Mutating a minibinder against a bacterial peroxiredoxin

The starting design was an 81-residue minibinder, two helices joined by a loop, and modelling could not settle how it sat on its target, a thioredoxin-dependent peroxiredoxin from Gammaproteobacteria. Nothing was measured experimentally; all structures and binding effects are computational predictions.

Target sequence: MKWLRSLFLAFLPVSSALALEPGDVAPDFSLMNQHQQIESLANYRGQWVVVYFYPKNDTPGCTTEACSFRDNINGIIAKQATVFGISVDNVASHAAFAEKYQLPFSLLSDERGDVAKQYNSLWQLGPLRFARRNSFIVDPNGRIAKVYKGVDPEAHVADVLRDLSQLQQEAARS

Starting binder: SLRRFQKIVLPINKAIRKQLQEQINITKEFIKNLEEATDPKNPTEEEKKTKKLAYAALKFLKKLFKIVSEDIEELEKELSQ

Predicted structure:
């Protein structure tokens, strides 16, 4: 009869996070960047968008990832793609981070974690929340084309560049 | 009857165990990303606090997973009799 104790766990909130998959409509967002300008995903129809979530500004792994996107930004732009980095940090923190490392793309402030949650990219325990290190490629029609979970900061941008080329080649054949 | 009730409860417990495993995997992923995002020699106070809470959450989830697994094993044994 010890198994009766497990029935209390049936009243725990079921964390049935629906994973975003290729083909899904990318959840829209309108978030402020480090320059106090609103960036809206809907305004980027007709081009590819790389959305990467990261836990926290000015930490070694997040710095490596951001600097890798910076160092490859011309290759991404040449593939008709835009990069957004999203974290729960505020606008002032993003401004300091982008200035320190000369980041040439928008860092978007998701302080409540609402956008990270829509992308199944939020870790939250009570008031403590951080974005998970996931990334997404959004195609010109606003649909998810690629999902990356638990990315390696050092290898990720090379994978993104390769996959952008493959996805664009596949889209040209349709 | 008790046997009919056990046959209903068993799949519920298996679903709970599956959900607990998913939460364990998510928490492990977060810890890995947090550790990769930090300098272990010079962590900030916020990083120390976050890591401590994440490991506490993982420990708690693993304890619940063990409890549910034991209850599933007991249910299966009783239903096989």
């Amino acid at each position: 009869m010890k198994w009766l104790r497990s029935l209390f766990l049936a009243f725990l909130p079921v964390s049935s996070a629906l994973a975003l998959e290729p083909g899904d409509v990318a959840p829209d967002f309108s978030l402020m960047n480090q320059h106090q300008q609103i960036e809206s995903l809907a305004n980027y129809r007709g081009q590819w968008v790389v959305v990467y979530f990261y836990p926290k500004n000015d930490t070694p792994g997040c710095t490596t990832e951001a600097c890798s996107f910076r160092d490859n930004i011309n290759g991404i732009i040449a593939k008709q793609a835009t990069v957004f980095g999203i974290s729960v940090d505020n606008v002032a923190s993003h401004a300091a981070f982008a200035e320190k490392y000369q980041l040439p793309f928008s860092l978007l402030s998701d302080e409540r974690g609402d956008v990270a949650k829509q992308y199944n990219s939020l870790w939250q325990l009570g008031p403590l929340r951080f974005a998970r290190r996931n990334s997404f490629i959004v195609d010109p029609n606003g649909r998810i084309a690629k999902v990356y979970k638990g990315v390696d900061p050092e290898a990720h941008v090379a994978d993104v560049l390769r996959d952008l080329s493959q996805l664009q080649q596949e889209a040209a054949r349709s | 009857s008790l046997r009919r009730f056990q046959k209903i409860v068993l799949p519920i417990n298996k679903a709970i165990r599956k959900q607990l495993q998913e939460q364990i995997n998510i928490t492990k992923e977060f810890i890995k990303n947090l550790e990769e995002a930090t300098d272990p020699k010079n962590p900030t106070e916020e990083e120390k606090k976050t890591k401590k809470l994440a490991y506490a959450a993982l420990k708690f989830l693993k304890k619940l997973f063990k409890i549910v697994s034991e209850d599933i094993e007991e249910l299966e044994k009783e239903l096989s009799q």

Each candidate carried one binder mutation and was compared with the incumbent, the best design up to that point.

Introduced into the starting binder, Q6M was predicted to be neutral for binding. A polar amide in the first helix gave way to a hydrophobic thioether, but neither version had a reliable placement on the target. The starting design remained the incumbent.

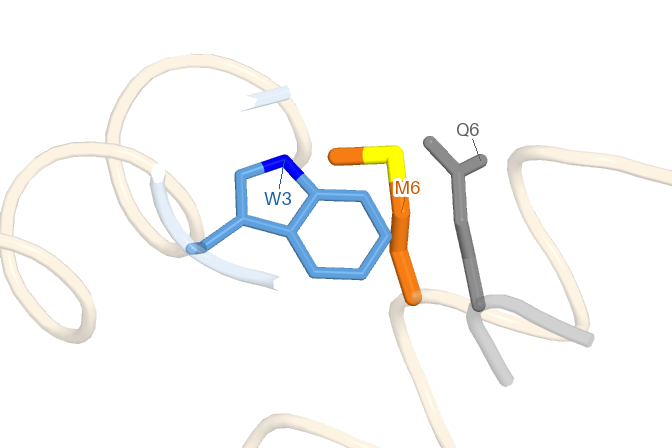
Q6M near target W3, with the old side chain in gray, the new one in orange and the target in blue. Throughout, dashed lines are the polar contacts of just the one model drawn; the text goes by what most predictions agree on, which may be fewer bonds.

With I16L swapped in, the binder was expected to bind much like the incumbent. This exchange of isomers in the first helix only moved a side-chain branch. The pose stayed uncertain, and I16 was retained.

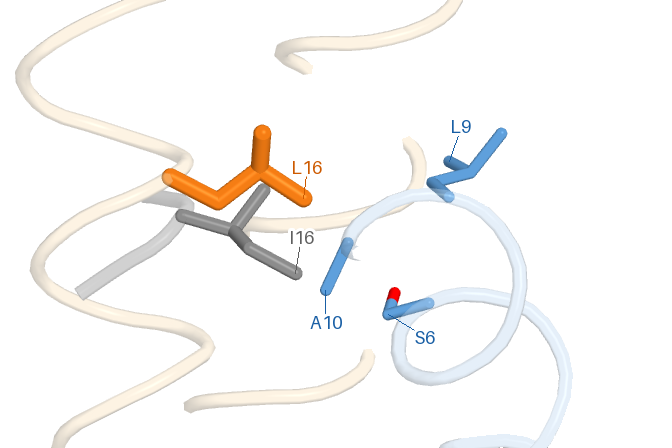
I16L with target S6, L9 and A10.

Carrying E70D, the binder formed a modelled interaction that roughly matched the incumbent's. The mutation shortened an acidic side chain in the second helix while preserving its charge. No dependable contacts emerged, and it was set aside.

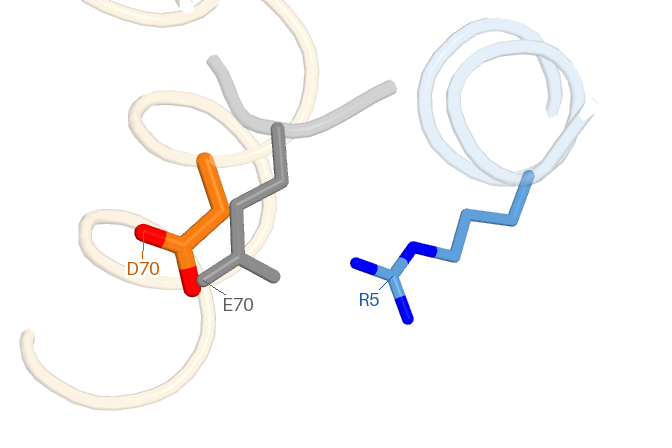
E70D with target R5.

The affinity prediction for F30Q showed no real departure from the incumbent. Replacing an aromatic ring with an amide in the first helix was a substantial chemical change, but with both poses unresolved it revealed little about the position. F30 stayed.

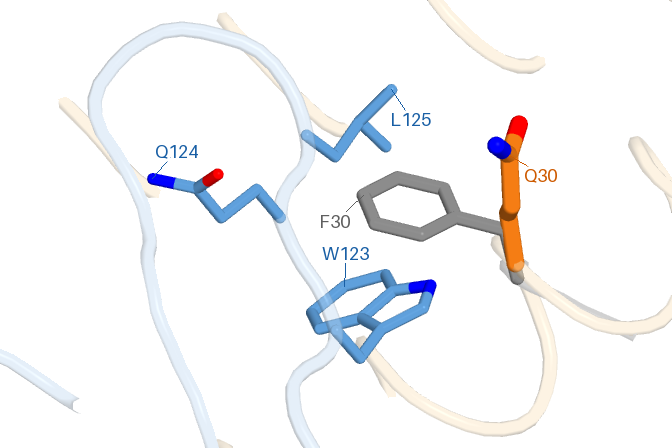
F30Q with target W123, Q124 and L125, the old binder laid onto the new pose.

Against the incumbent, L75M was computed to be about equivalent. It kept this second-helix position hydrophobic while adding flexibility. The binder still had no defined place on the target, and the mutation was not kept.

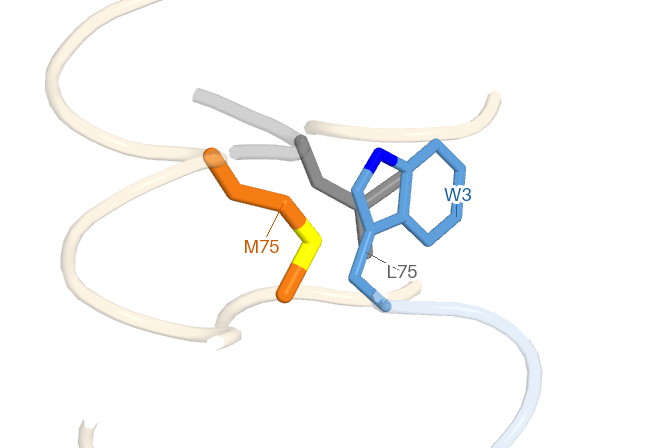
L75M with target W3.

In this binder, N13D was a neutral change for predicted binding. It added a negative charge to the first helix with almost no change of shape. Neither version docked convincingly, so N13 remained.

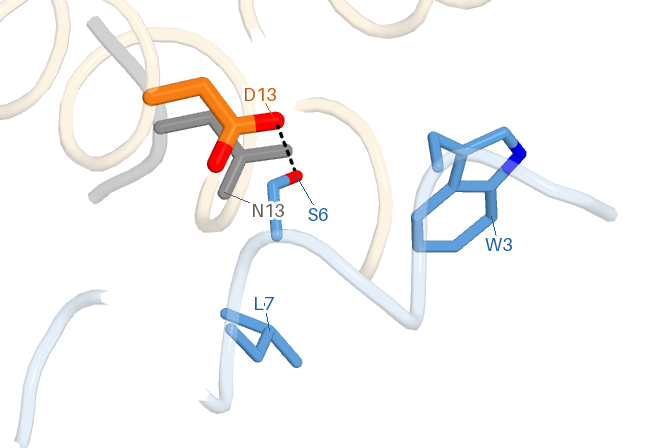
N13D with target W3, S6 and L7.

Swapping in Q23T left the binder predicted to bind about as the incumbent did. Threonine offered a shorter, branched polar group in the first helix, but there was no trustworthy pose in which to judge it. Q23 was retained.

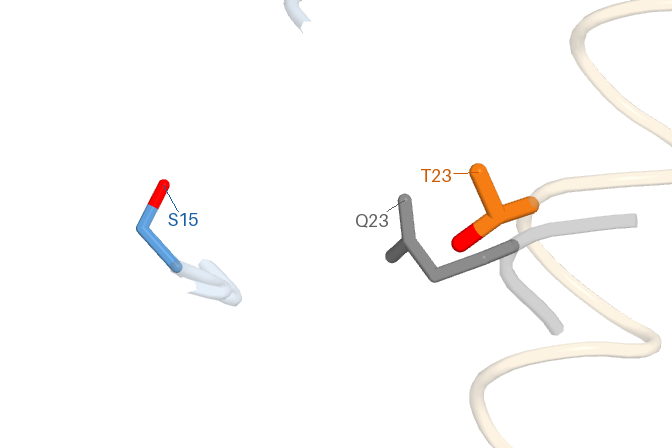
Q23T with target S15.

With E78W, the computed interaction was on a par with the incumbent's. A large indole replaced a carboxylate near the end of the second helix, yet the added hydrophobic surface did not settle the binder's position. It was dropped.

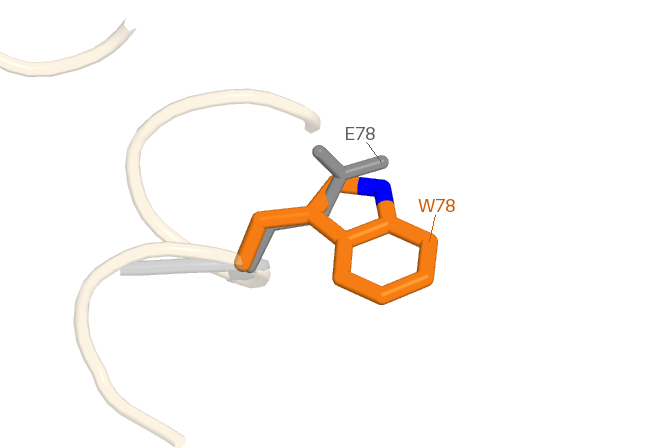
E78W, the old binder laid onto the new pose, with no target residue close enough to draw.

Predicted affinity for A37F was essentially unchanged from the incumbent. The mutation put a bulky ring in the connecting loop and left the docking ambiguous. The starting design stayed in place.

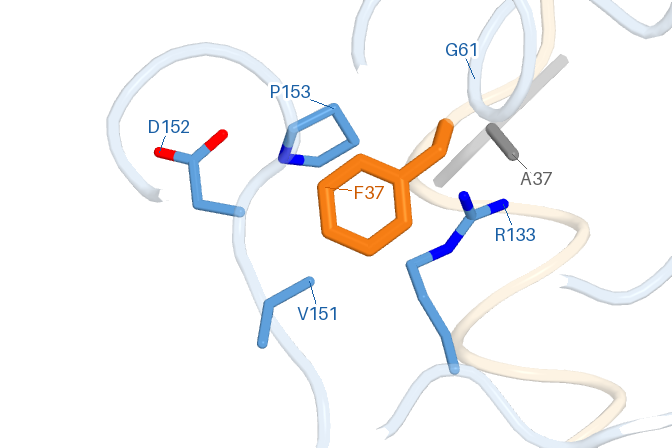
A37F with target G61, R133, V151, D152 and P153, the old binder laid onto the new pose.

Compared with the incumbent, N33E was predicted to bind far more strongly. Where the asparagine version had no reliable pose, E33, late in the first helix, lay against target T59 and hydrogen-bonded to it and to the backbone of target G61. Glutamate reaches farther than asparagine, and its carboxylate is a good acceptor for hydroxyl and backbone NH groups. It plausibly anchored the binder where this target loop runs into a helix. The candidate became the incumbent.

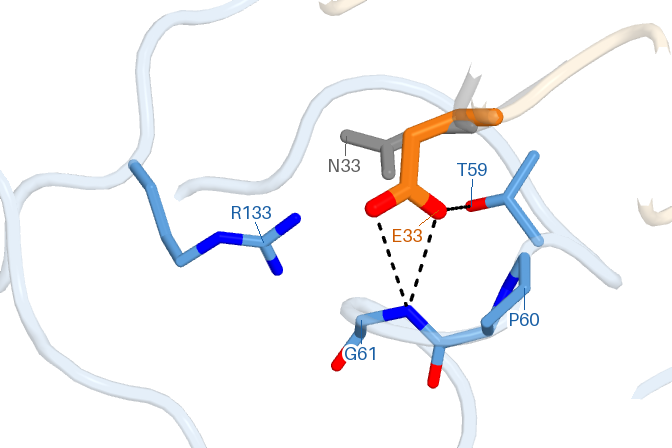
N33E with target T59, P60, G61 and R133, the old binder laid onto the new pose.

Introduced into the new incumbent, L75G was a large setback for predicted binding. L75 had rested against target W3, and with glycine the whole pose became uncertain again. Glycine offers no side chain to cover an indole and also tends to destabilize helices, so either effect could have contributed. The earlier methionine had been tried without a settled interface and could not show whether another hydrophobic residue would serve. L75 was kept.

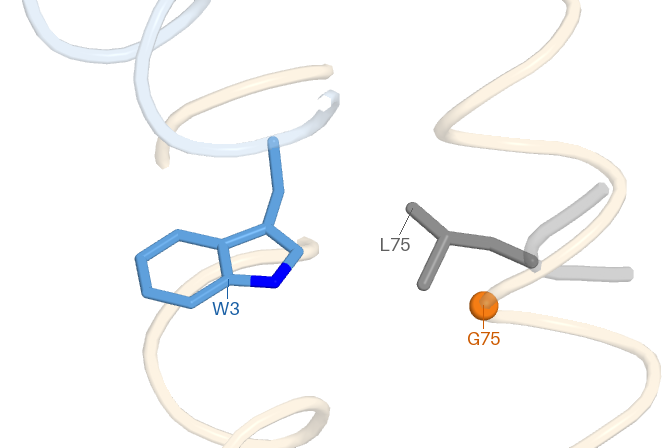
L75G with target W3.

With I26D swapped in, the binder was predicted to be much weaker. In the first helix, I26 had nestled against target W123, F130 and R132. Aspartate still touched W123 and formed a salt bridge with R132, but lost F130. Binder Q23 also lost its hydrogen bond to target W123, and binder L53 its contact with target L128. The salt bridge apparently could not repay the cost of placing a charge against an aromatic patch, and I26 stayed.

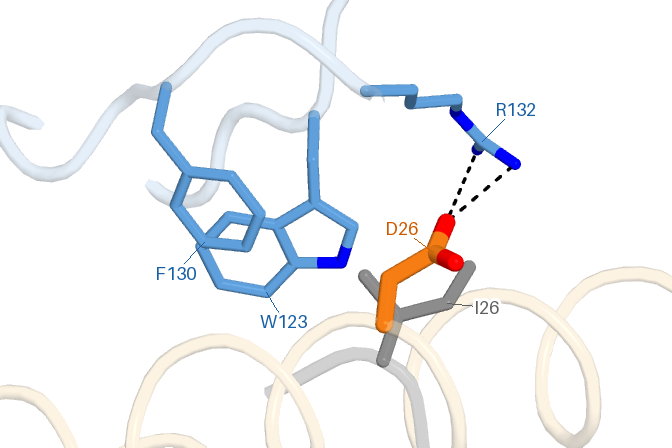
I26D with target W123, F130 and R132.

Carrying T27L, the binder formed a modelled interaction stronger than the incumbent's. T27, in the first helix, had only grazed target W123. Leucine packed against it, and binder L61 in the second helix gained contact with the same tryptophan. The larger nonpolar side chain probably helped both helices close around the ring. T27L joined N33E in the incumbent.

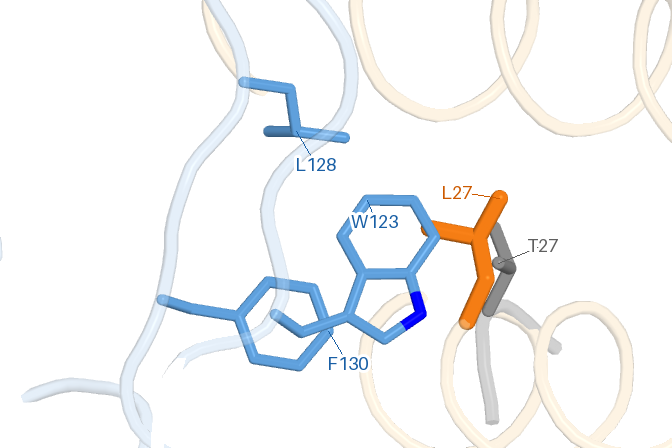
T27L with target W123, L128 and F130.

The affinity prediction for L27D showed a steep decline from the incumbent. Aspartate traded leucine's packing on target W123 for a hydrogen bond to it, and the surrounding contacts shifted. Binder F30 moved from target P55 to W123, while binder E33 and A57 picked up target P55 and L125, respectively. Binder Q23 lost its hydrogen bond to target W123, and binder I26 lost target F130. Together with the threonine result, this suggested that position 27 did best covering the tryptophan with nonpolar surface. L27 was retained.

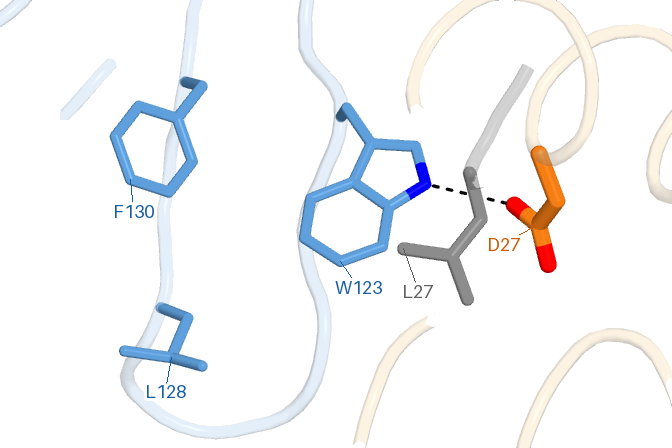
L27D with target W123, L128 and F130.

Against the incumbent, E33I was computed to be weaker. In this background E33 had a salt bridge with target R133 as well as its hydrogen bonds to target T59 and G61. Isoleucine lay against target P55 and T59 but could make none of those polar interactions. Binder F30 also lost contact with target K56, and binder L61 with target W123. Since asparagine and isoleucine both trailed glutamate, the site seemed to reward reach combined with a charged acceptor. E33 stayed.

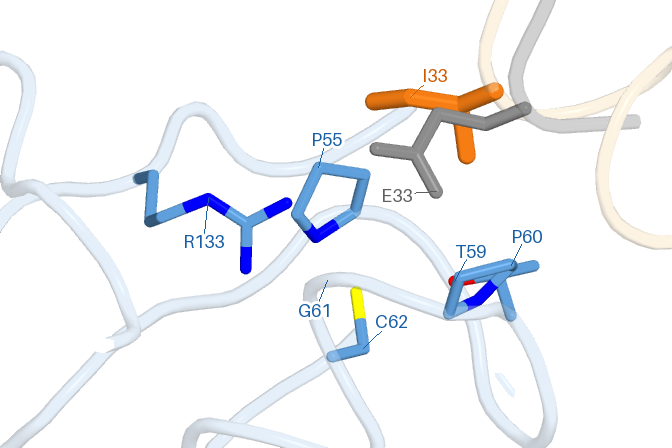
E33I with target P55, T59, P60, G61, C62 and R133.

Introduced into the incumbent, L64Q was an improvement for predicted binding. Leucine and glutamine at this second-helix position both packed against target L9, so the local contact did not explain the gain. Elsewhere, binder V68 gained contact with target S6. In the loop, binder T38 formed hydrogen bonds to the backbone of target D58, including through its own backbone, while binder A37 left target T59. A small repositioning of the binder may have been responsible. L64Q was carried forward.

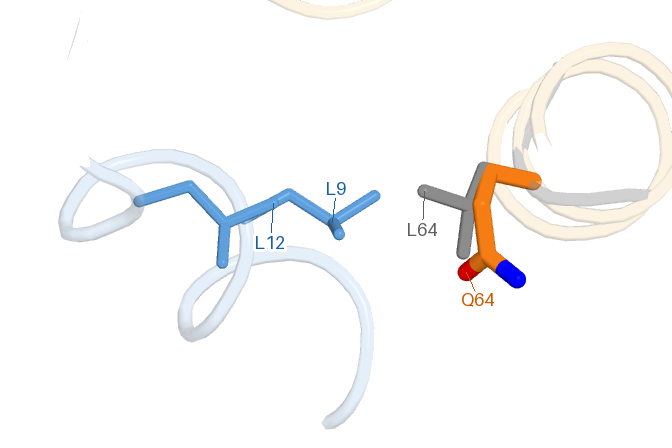
L64Q with target L9 and L12.

With F30M swapped in, the binder ended up weaker in the prediction. Methionine touched the same target residues as phenylalanine: P55, K56 and F130. However, binder T38 lost its hydrogen bonds to target D58 and binder E46 lost its salt bridge with target K56, while binder A37 returned to target T59. The rigid ring may have held this end of the binder in register better than a flexible chain could. The earlier glutamine, tried without a settled pose, offered no test of that idea. F30 was kept.

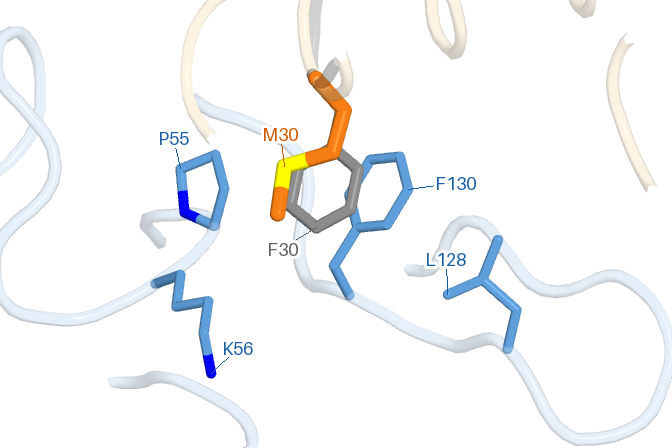
F30M with target P55, K56, L128 and F130.

The best design overall carried T27L, N33E and L64Q. It had a confidently modelled interface and was predicted to bind far better than the starting design.

Final binder: SLRRFQKIVLPINKAIRKQLQEQINILKEFIKELEEATDPKNPTEEEKKTKKLAYAALKFLKKQFKIVSEDIEELEKELSQ

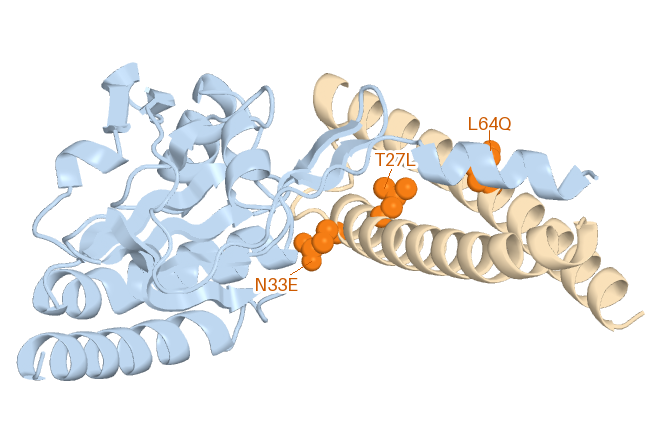
The final complex, with the target in pale blue, the binder in pale orange and the side chains that differ from the start as orange spheres.

The predictions favor a binder that engages three regions of this target. At target T59 and G61, they favor a long acidic hydrogen-bond acceptor, supplied by binder E33, over asparagine or isoleucine. Beside it, aromatic F30 is preferred to methionine against target P55, K56 and F130. In the final model, binder T38 bonded to the backbone of target D58 and binder E46 paired with target K56, although binder E46 and E47 also sat near like charges on target D89 and D58.

Around target W123 and F130, the predictions favor aliphatic side chains at binder positions 26 and 27. Binder L53 and L61 extended this packing to target L125, P127 and L128, and binder Q23 added a hydrogen bond to W123.

On the target's N-terminal helix, they favor keeping binder L75 against W3, with glutamine preferred to leucine at position 64 near L9, for reasons that remain unclear. Binder L2, F5, V9, I12 and I16 supplied further hydrophobic cover along this helix, while binder E70 and D71 formed salt bridges with target R5. None of those supporting residues was varied once the pose had settled, so their individual importance is unknown.

The clearest things to avoid, according to the predictions, are glycine at binder position 75 and aspartate at 26 or 27, even when the aspartate gains a salt bridge or hydrogen bond.